Designing a minibinder against ribonuclease VapC

A glycine sits exposed on one helix of this site, leaving a gap among its neighbours where a side chain would normally be. The target is the ribonuclease VapC from Actinomycetes, possibly a single domain of it, and the binder was a 73-residue helical miniprotein. Every structure and outcome described here was computed, not measured.

Target sequence: MIVIDSSALVEALAGDAPADELLTSVAENRLHIPHLLDYEFRNAMRSLLLGGRISEARAEGARIVKAGLPFTRHADDLTAGRAWDLRADFNGYDATYVALAEALDRTLVTTDEKIYKVARKYIDVDLSIDRESAVKPMPSASSLSGPTASDPPAGT

Starting binder sequence: MSENKEENKEERERLAKKLRELVENADLLSPSAKKIVEKIAERGAKGETSIEIVETIISLISGAQEYLRLVSQ

In silico complex, binder last:
Amino acid sequence: MIVIDSSALVEALAGDAPADELLTSVAENRLHIPHLLDYEFRNAMRSLLLGGRISEARAEGARIVKAGLPFTRHADDLTAGRAWDLRADFNGYDATYVALAEALDRTLVTTDEKIYKVARKYIDVDLSIDRESAVKPMPSASSLSGPTASDPPAGT
Amino acid sequence: MSENKEENKEERERLAKKLRELVENADLLSPSAKKIVEKIAERGAKGETSIEIVETIISLISGAQEYLRLVSQ
């Protein structure tokens, strides 16, 4: 059982190059979500479609697969107080997912690196991204930590 | 599986096969969505996912494909 956020579910069903572990997580788990996810997903499908990023058929395909997934939905009132307490670290949308994962003692699956970096102080977080996709055309082991990881040309 | 008869195992396998065949021709599904549904079909055949989930997904994909086929005529 996992908690999944909208970034991860949109990537899984409509993304260009989702990580294989993300697809496994979605297919092999009962998915715990706040009701908020349904609205965020609908809005994401709308934005992708109107922005020309997916076709009408692909938006419909993503919506029907989501409708068939085994979700367990949670009302906001269980976690609203804790989500509010997290306001210094997260916006209200992200705090909802973090508070839910904390209350259930379950891993939060996300593709958002900012959520991962902060939320792992409170909960178990799985950053399900394709490491190849996360590394830009000029990748090095240290490109995320700074440009000096590659030695200057020895020149010699 | 100990809980089921051969008919239940045959029904799970029949539905999983039907879903895999349906997905193979489901152009409305992204490659990643196809992989997710294929994994669900495999779990259905093994009894790790309920028959009702597999049947629901078959119905949803079949309905969407038929609608798209009709509007393209």

That glycine is the target's G61. In the starting model, the binder's loop residues L28 and L29 covered it, while D27 and S30 made hydrogen bonds to target R58 and L13. The binder's second helix ran along target A12 and the stretch from L23 to E28, and its third helix lay against target I64, A67, G68 and P70. All mutations below are in the binder, and each variant was made from and compared with the reference, the best design up to that point.

L60I was predicted to bind far worse. The leucine had rested on target A67, and the isoleucine kept that contact and also reached target I64, so the contacts do not explain the drop. Branching close to the backbone may have suited this helical position poorly.

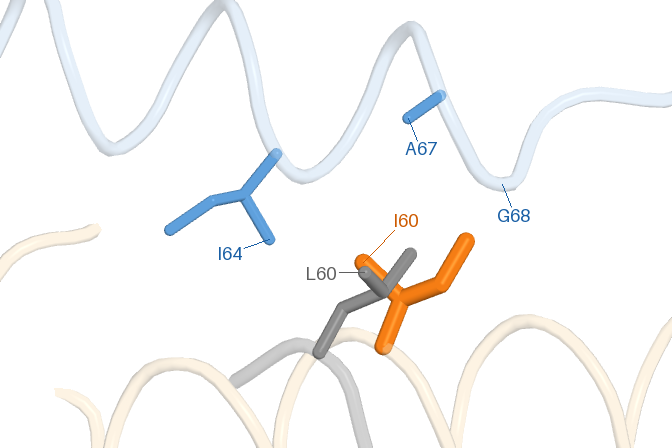
L60I beside target I64, A67 and G68, with the old side chain in gray, the new one in orange and target residues in blue. Each close-up shows one of several predicted models, with close polar atoms joined by dashes; only those that persist from model to model count as bonds in the text.

L28I/L29I/K39A ranked worse. Binder I28 still covered target A57 and G61 and added a backbone hydrogen bond to R58, but binder I29 held only target V65, giving up G61. The lysine had lain across target L23, T24 and A27 and hydrogen-bonded to T24, whereas alanine only grazed A27. These losses may have outweighed a new contact between binder A33 and target L13.

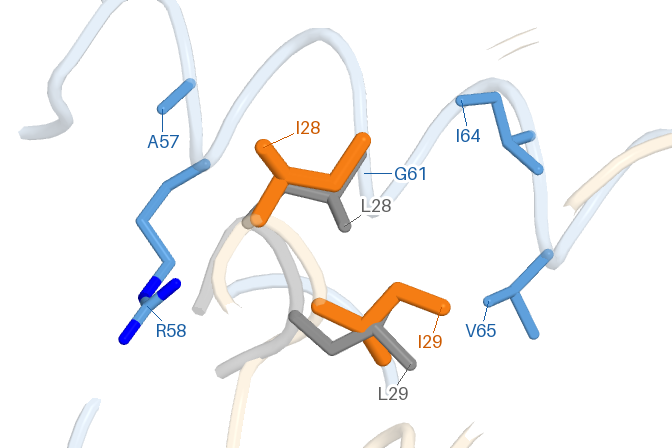
L28I and L29I with target A57, R58, G61, I64 and V65.

L60D/I61P/L68P was much less likely to bind, by the model, and no reliable pose emerged. The first two positions had offered nonpolar side chains to target A67 and I64, and the third had brushed target A57. A charge against that surface and two prolines in a helix were all plausible liabilities.

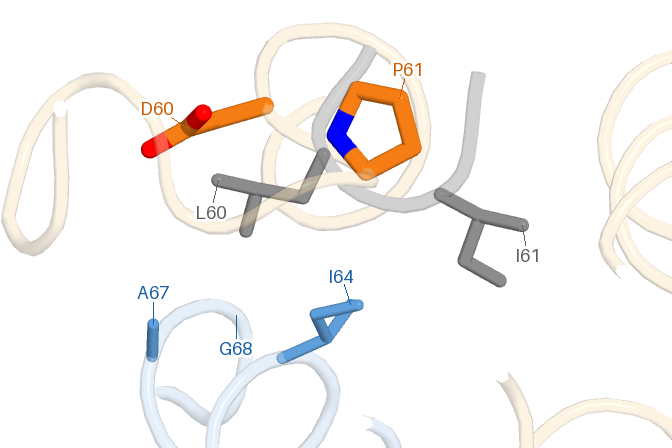
I61P and L60D near target I64, A67 and G68.

S32I was predicted to destabilize the complex severely, leaving the binder's placement uncertain. The serine had fitted against target P18 and L23 and hydrogen-bonded to the backbone of A12. Isoleucine has no hydroxyl and is much bulkier, and it probably lacked room there.

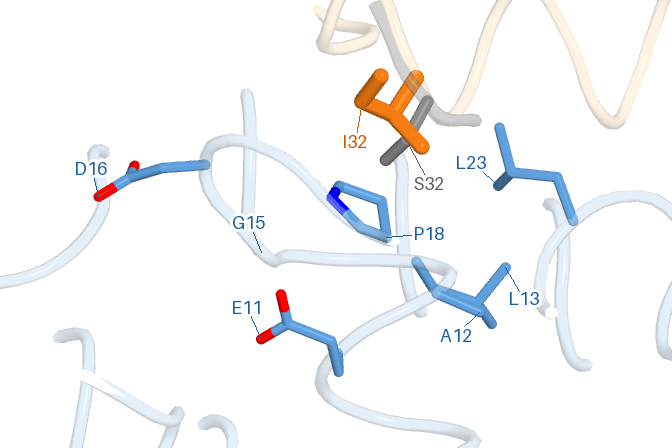
S32I among target E11, A12, L13, G15, D16, P18 and L23.

L29F/I57V/A64L was far inferior by the score and likewise could not be placed with confidence. It enlarged the binder side chains facing target G61, V65 and I64 and shortened the one over G68. Any of these could have upset a close fit.

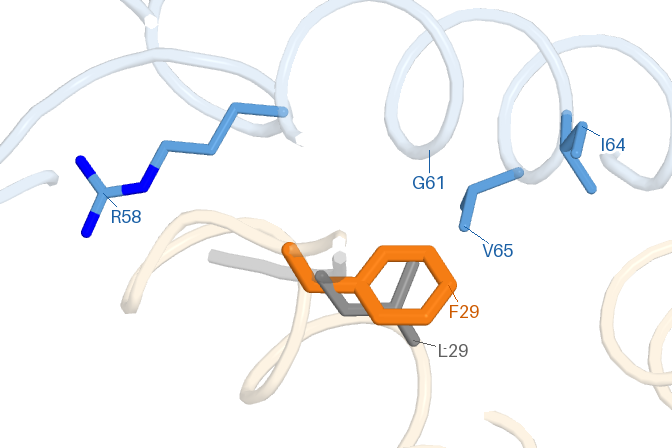
L29F with target R58, G61, I64 and V65.

S32N/I36V/K39W ranked much worse. The asparagine hydrogen-bonded to the backbone of target G15 in place of A12. Binder I36 had packed against target A12, L23, V26 and A27, but the shorter valine made only glancing contacts. Tryptophan covered the same residues as the lysine without its bond to target T24, and binder L29 came off target V65, suggesting a looser fit overall.

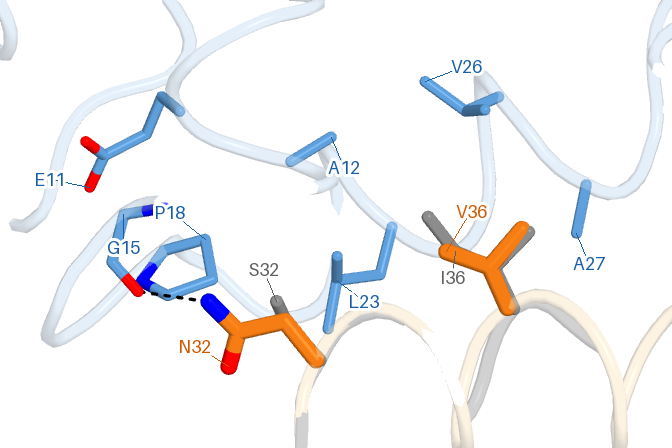
S32N and I36V with target E11, A12, G15, P18, L23, V26 and A27.

For L29F/S32N/I61L, predicted binding was far worse. The phenylalanine kept target G61 and gained a backbone hydrogen bond to R58, but lost V65. The asparagine again bonded to target G15 and this time lost L23, while binder L61 met target I64 as the isoleucine had. The lost nonpolar packing was a possible cause.

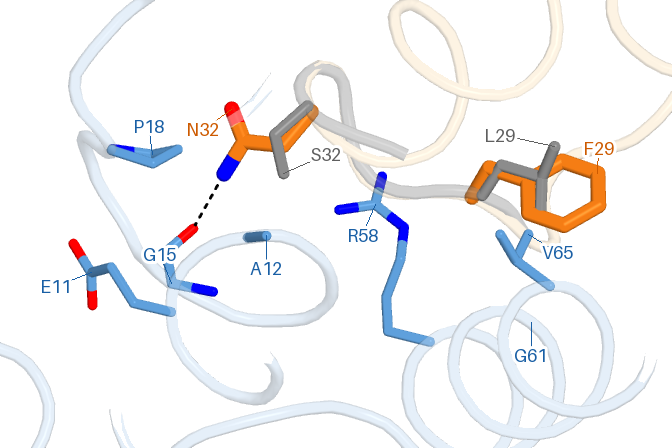
S32N and L29F with target E11, A12, G15, P18, R58, G61 and V65.

L28Q/I53N/A64I was, by the model, far less likely to bind. The glutamine retained target A57 but left G61, and the asparagine only skimmed target P70, which the isoleucine had packed against. Polar amides seemed poor partners for these nonpolar patches. Position 64 kept its contact with target I64, and binder R43 gained a hydrogen bond to the backbone of target A27.

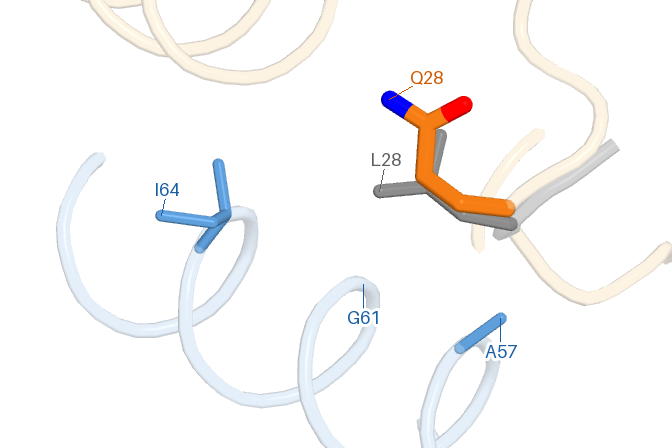
L28Q with target A57, G61 and I64.

I57L was predicted to stabilize the complex and became the reference. Both side chains lay on target G68, and with leucine in place, binder L60 also reached target I64. Leucine favors helices and branches farther from the backbone, so it may have settled more easily over the glycine.

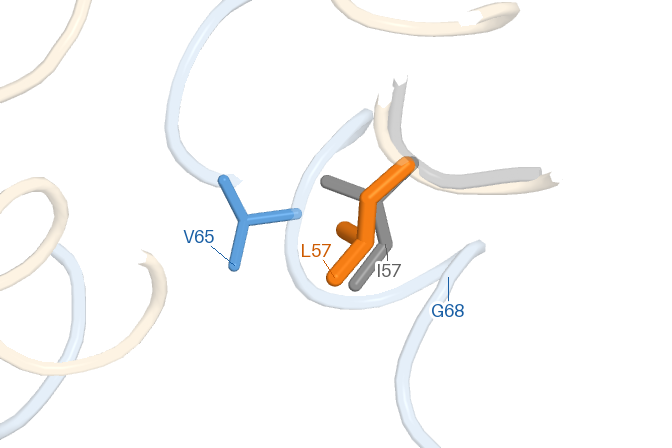
I57L with target V65 and G68.

L29T/R43E/I53T ranked far below the new reference. The threonines made only faint contact where larger side chains had covered target G61, V65 and P70, and the glutamate put a negative charge next to target E28. Binder L28 also lost target A57 and G61, while binder S32 lost target L23 and gained a bond to the G15 backbone. Thinner packing and charge repulsion probably both counted.

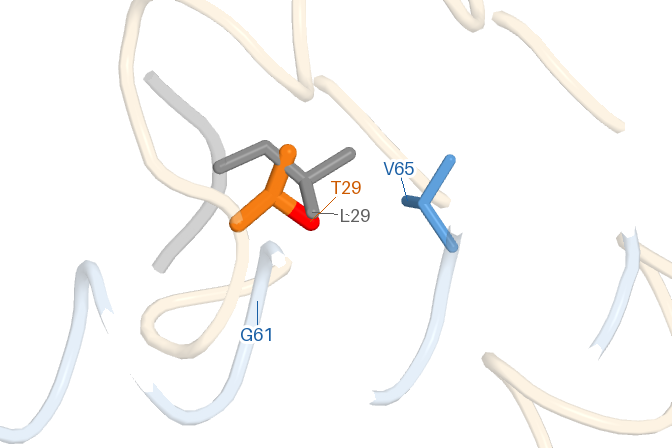
L29T with target G61 and V65.

P31D/G63K/L68F was about level by the score and was not kept. Neither new charged residue held a lasting contact with the target. The phenylalanine reached target E56, A57 and E60, where leucine had made no consistent contact, and binder L28 gained a backbone bond to target R58. Binder I61, however, came away from target I64.

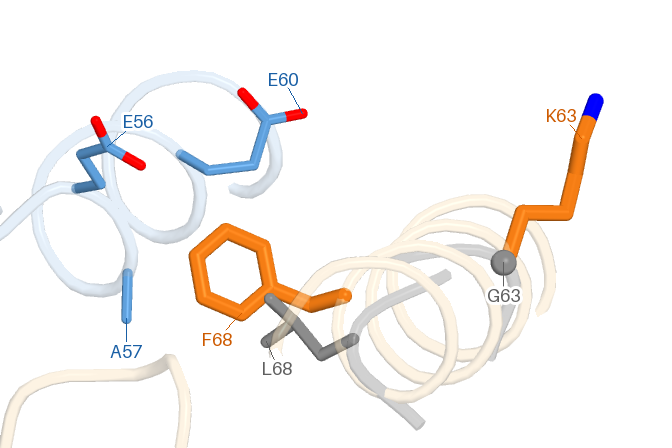
L68F and G63K with target E56, A57 and E60.

L28P/L29Q/A33L was predicted to destabilize the complex greatly and gave no trustworthy pose. It removed both leucines from over target G61 and added bulk where alanine had just brushed target A12 and L13. Either change could have unseated the loop.

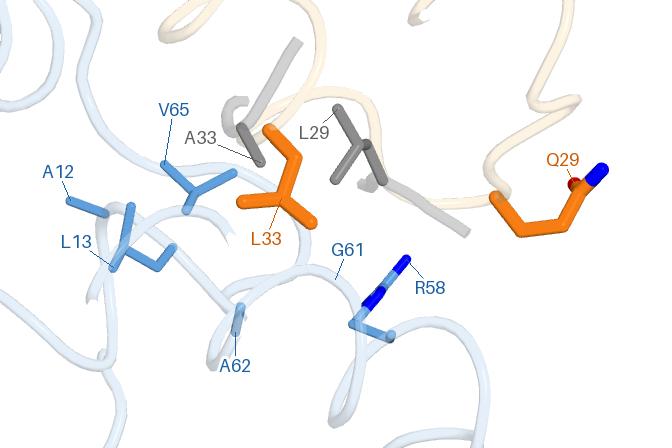
A33L and L29Q with target A12, L13, R58, G61, A62 and V65.

S32M/I36Y/K39T was predicted to bind much worse. Methionine kept target P18 and L23 but lost the hydrogen bond to A12. Tyrosine traded target A12 and L23 for L13 and L69, threonine reached only target A27, and binder I40 lost that same alanine. The larger residues may have pushed the second helix out of position.

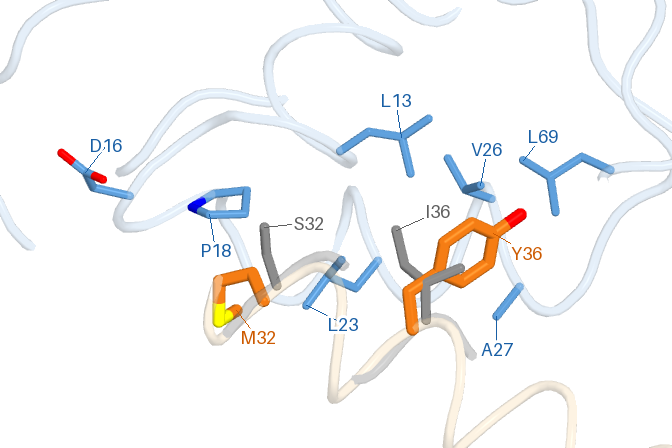
I36Y and S32M with target L13, D16, P18, L23, V26, A27 and L69.

M1D left the ranking essentially unchanged and was not adopted. Neither residue at the binder's N-terminus stayed in touch with the target.

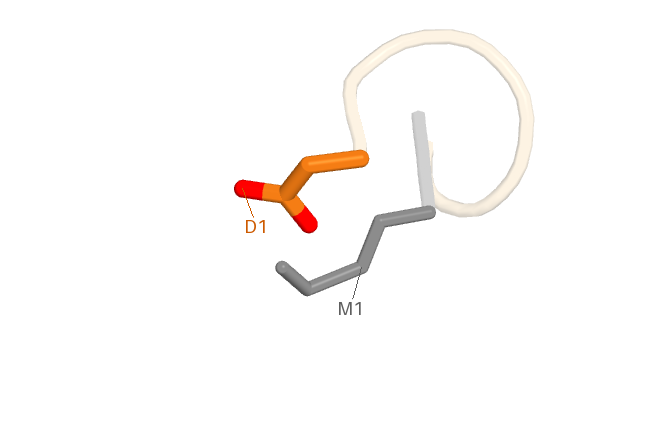
M1D, with no target residue near enough to be drawn.

With L29M/S32T/R43D, the model found binding far less likely and settled on no dependable pose. The variant changed the side chain over target G61 and V65, added a methyl group beside A12, and put an acid where arginine had met target E28. Their separate effects could not be told apart.

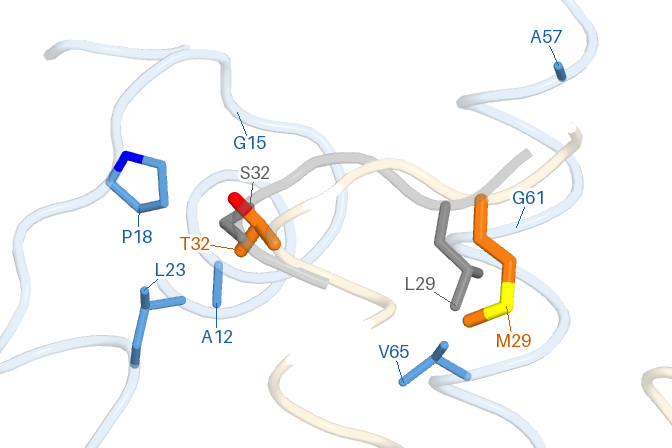
S32T and L29M with target A12, G15, P18, L23, A57, G61 and V65.

L28Q/A33L/I61V was far inferior by the score. The glutamine and valine scarcely met target A57 and I64, where their predecessors had packed. The new leucine reached target L13, G61, A62 and V65, but binder L29 lost V65, and binder S30 and S32 lost their hydrogen bonds to the target backbone. The leucine may have acted as a wedge.

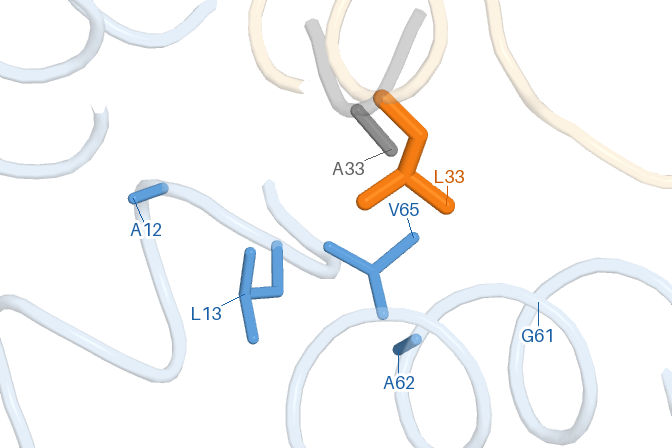
A33L with target A12, L13, G61, A62 and V65.

L28F/S32G/L68F was predicted to bind better and replaced the reference. Binder F28 covered target A57 and G61 as the leucine had, and binder F68 added packing on target A57 and E60. The glycine gave up the serine's hydrogen bond and only brushed target A12, P18 and L23, and binder L60 and I61 left target I64. Broad rings on a shallow surface, or less crowding at position 32, might explain the gain, but no mutation was isolated, and L68F had already appeared in a neutral variant.

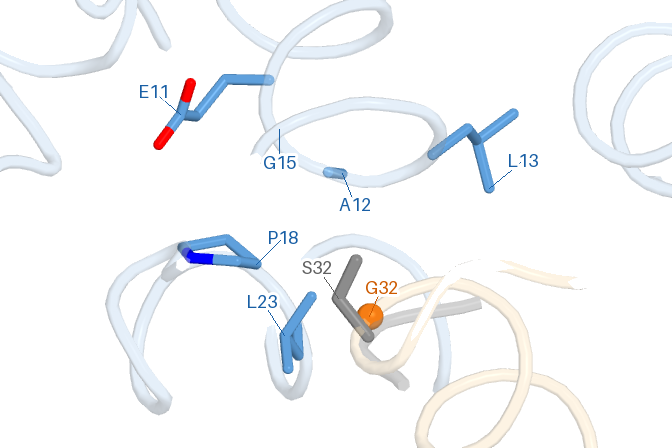
S32G with target E11, A12, L13, G15, P18 and L23.

L29P ranked worse. Proline kept the backbone hydrogen bond to target R58 but packed on A57 and R58 instead of G61 and V65. Binder F28 and A33 shifted onto target V65, losing A57 and L13 respectively, while binder I36 lost target A27 and binder Y67 gained target E60. The rearranged interface apparently did not make up for the leucine.

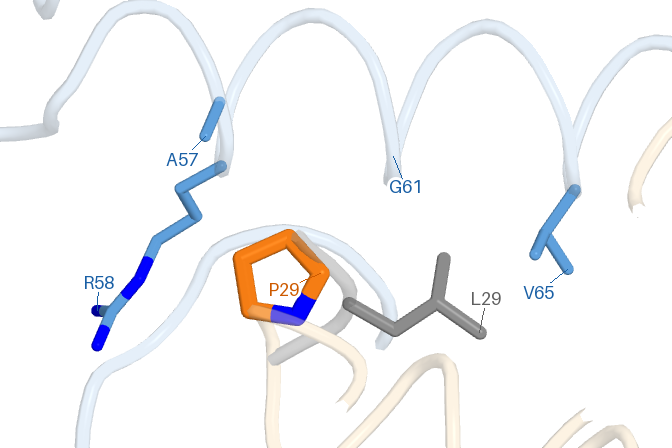
L29P with target A57, R58, G61 and V65.

The best design overall was therefore the starting binder with L28F/S32G/I57L/L68F, which ranked better than the start and had a confidently predicted interface.

Final binder sequence: MSENKEENKEERERLAKKLRELVENADFLSPGAKKIVEKIAERGAKGETSIEIVETLISLISGAQEYFRLVSQ

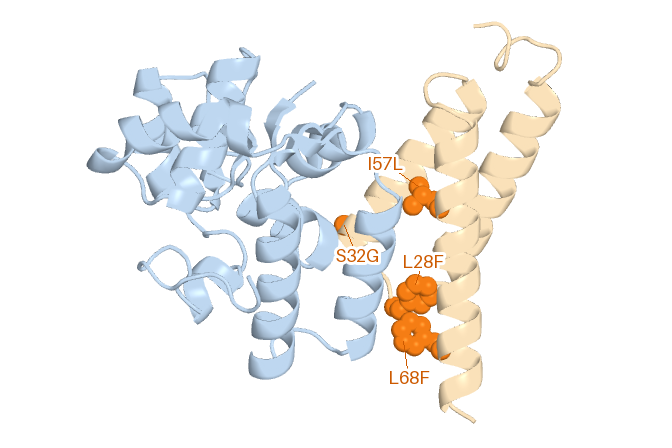
The final complex, with the target in pale blue, the binder in pale orange and the side chains that differ from the start as orange spheres.

The predictions favored nonpolar cover for the target's exposed glycines: phenylalanine or leucine at binder position 28 and leucine at 29 over G61, and leucine at 57 over G68. They also preferred leucine to isoleucine at binder position 60, against target A67, and a very small residue, glycine or serine, at 32. The best design retained binder A33, I36, K39 and I53 against target L13, the L23 to A27 stretch, T24 and P70 respectively, though these positions were only changed in combination. It also kept the loop's hydrogen bonds to target R58 and L13 and carried a phenylalanine at 68 beside target A57 and E60.

The predictions argued against bulk at binder position 32 and against replacing binder L29, since every variant that did either fared worse. With less certainty, they disfavored bulk at 33, polar residues at 28 or 53, prolines in the third helix, and an acid at 43 facing target E28.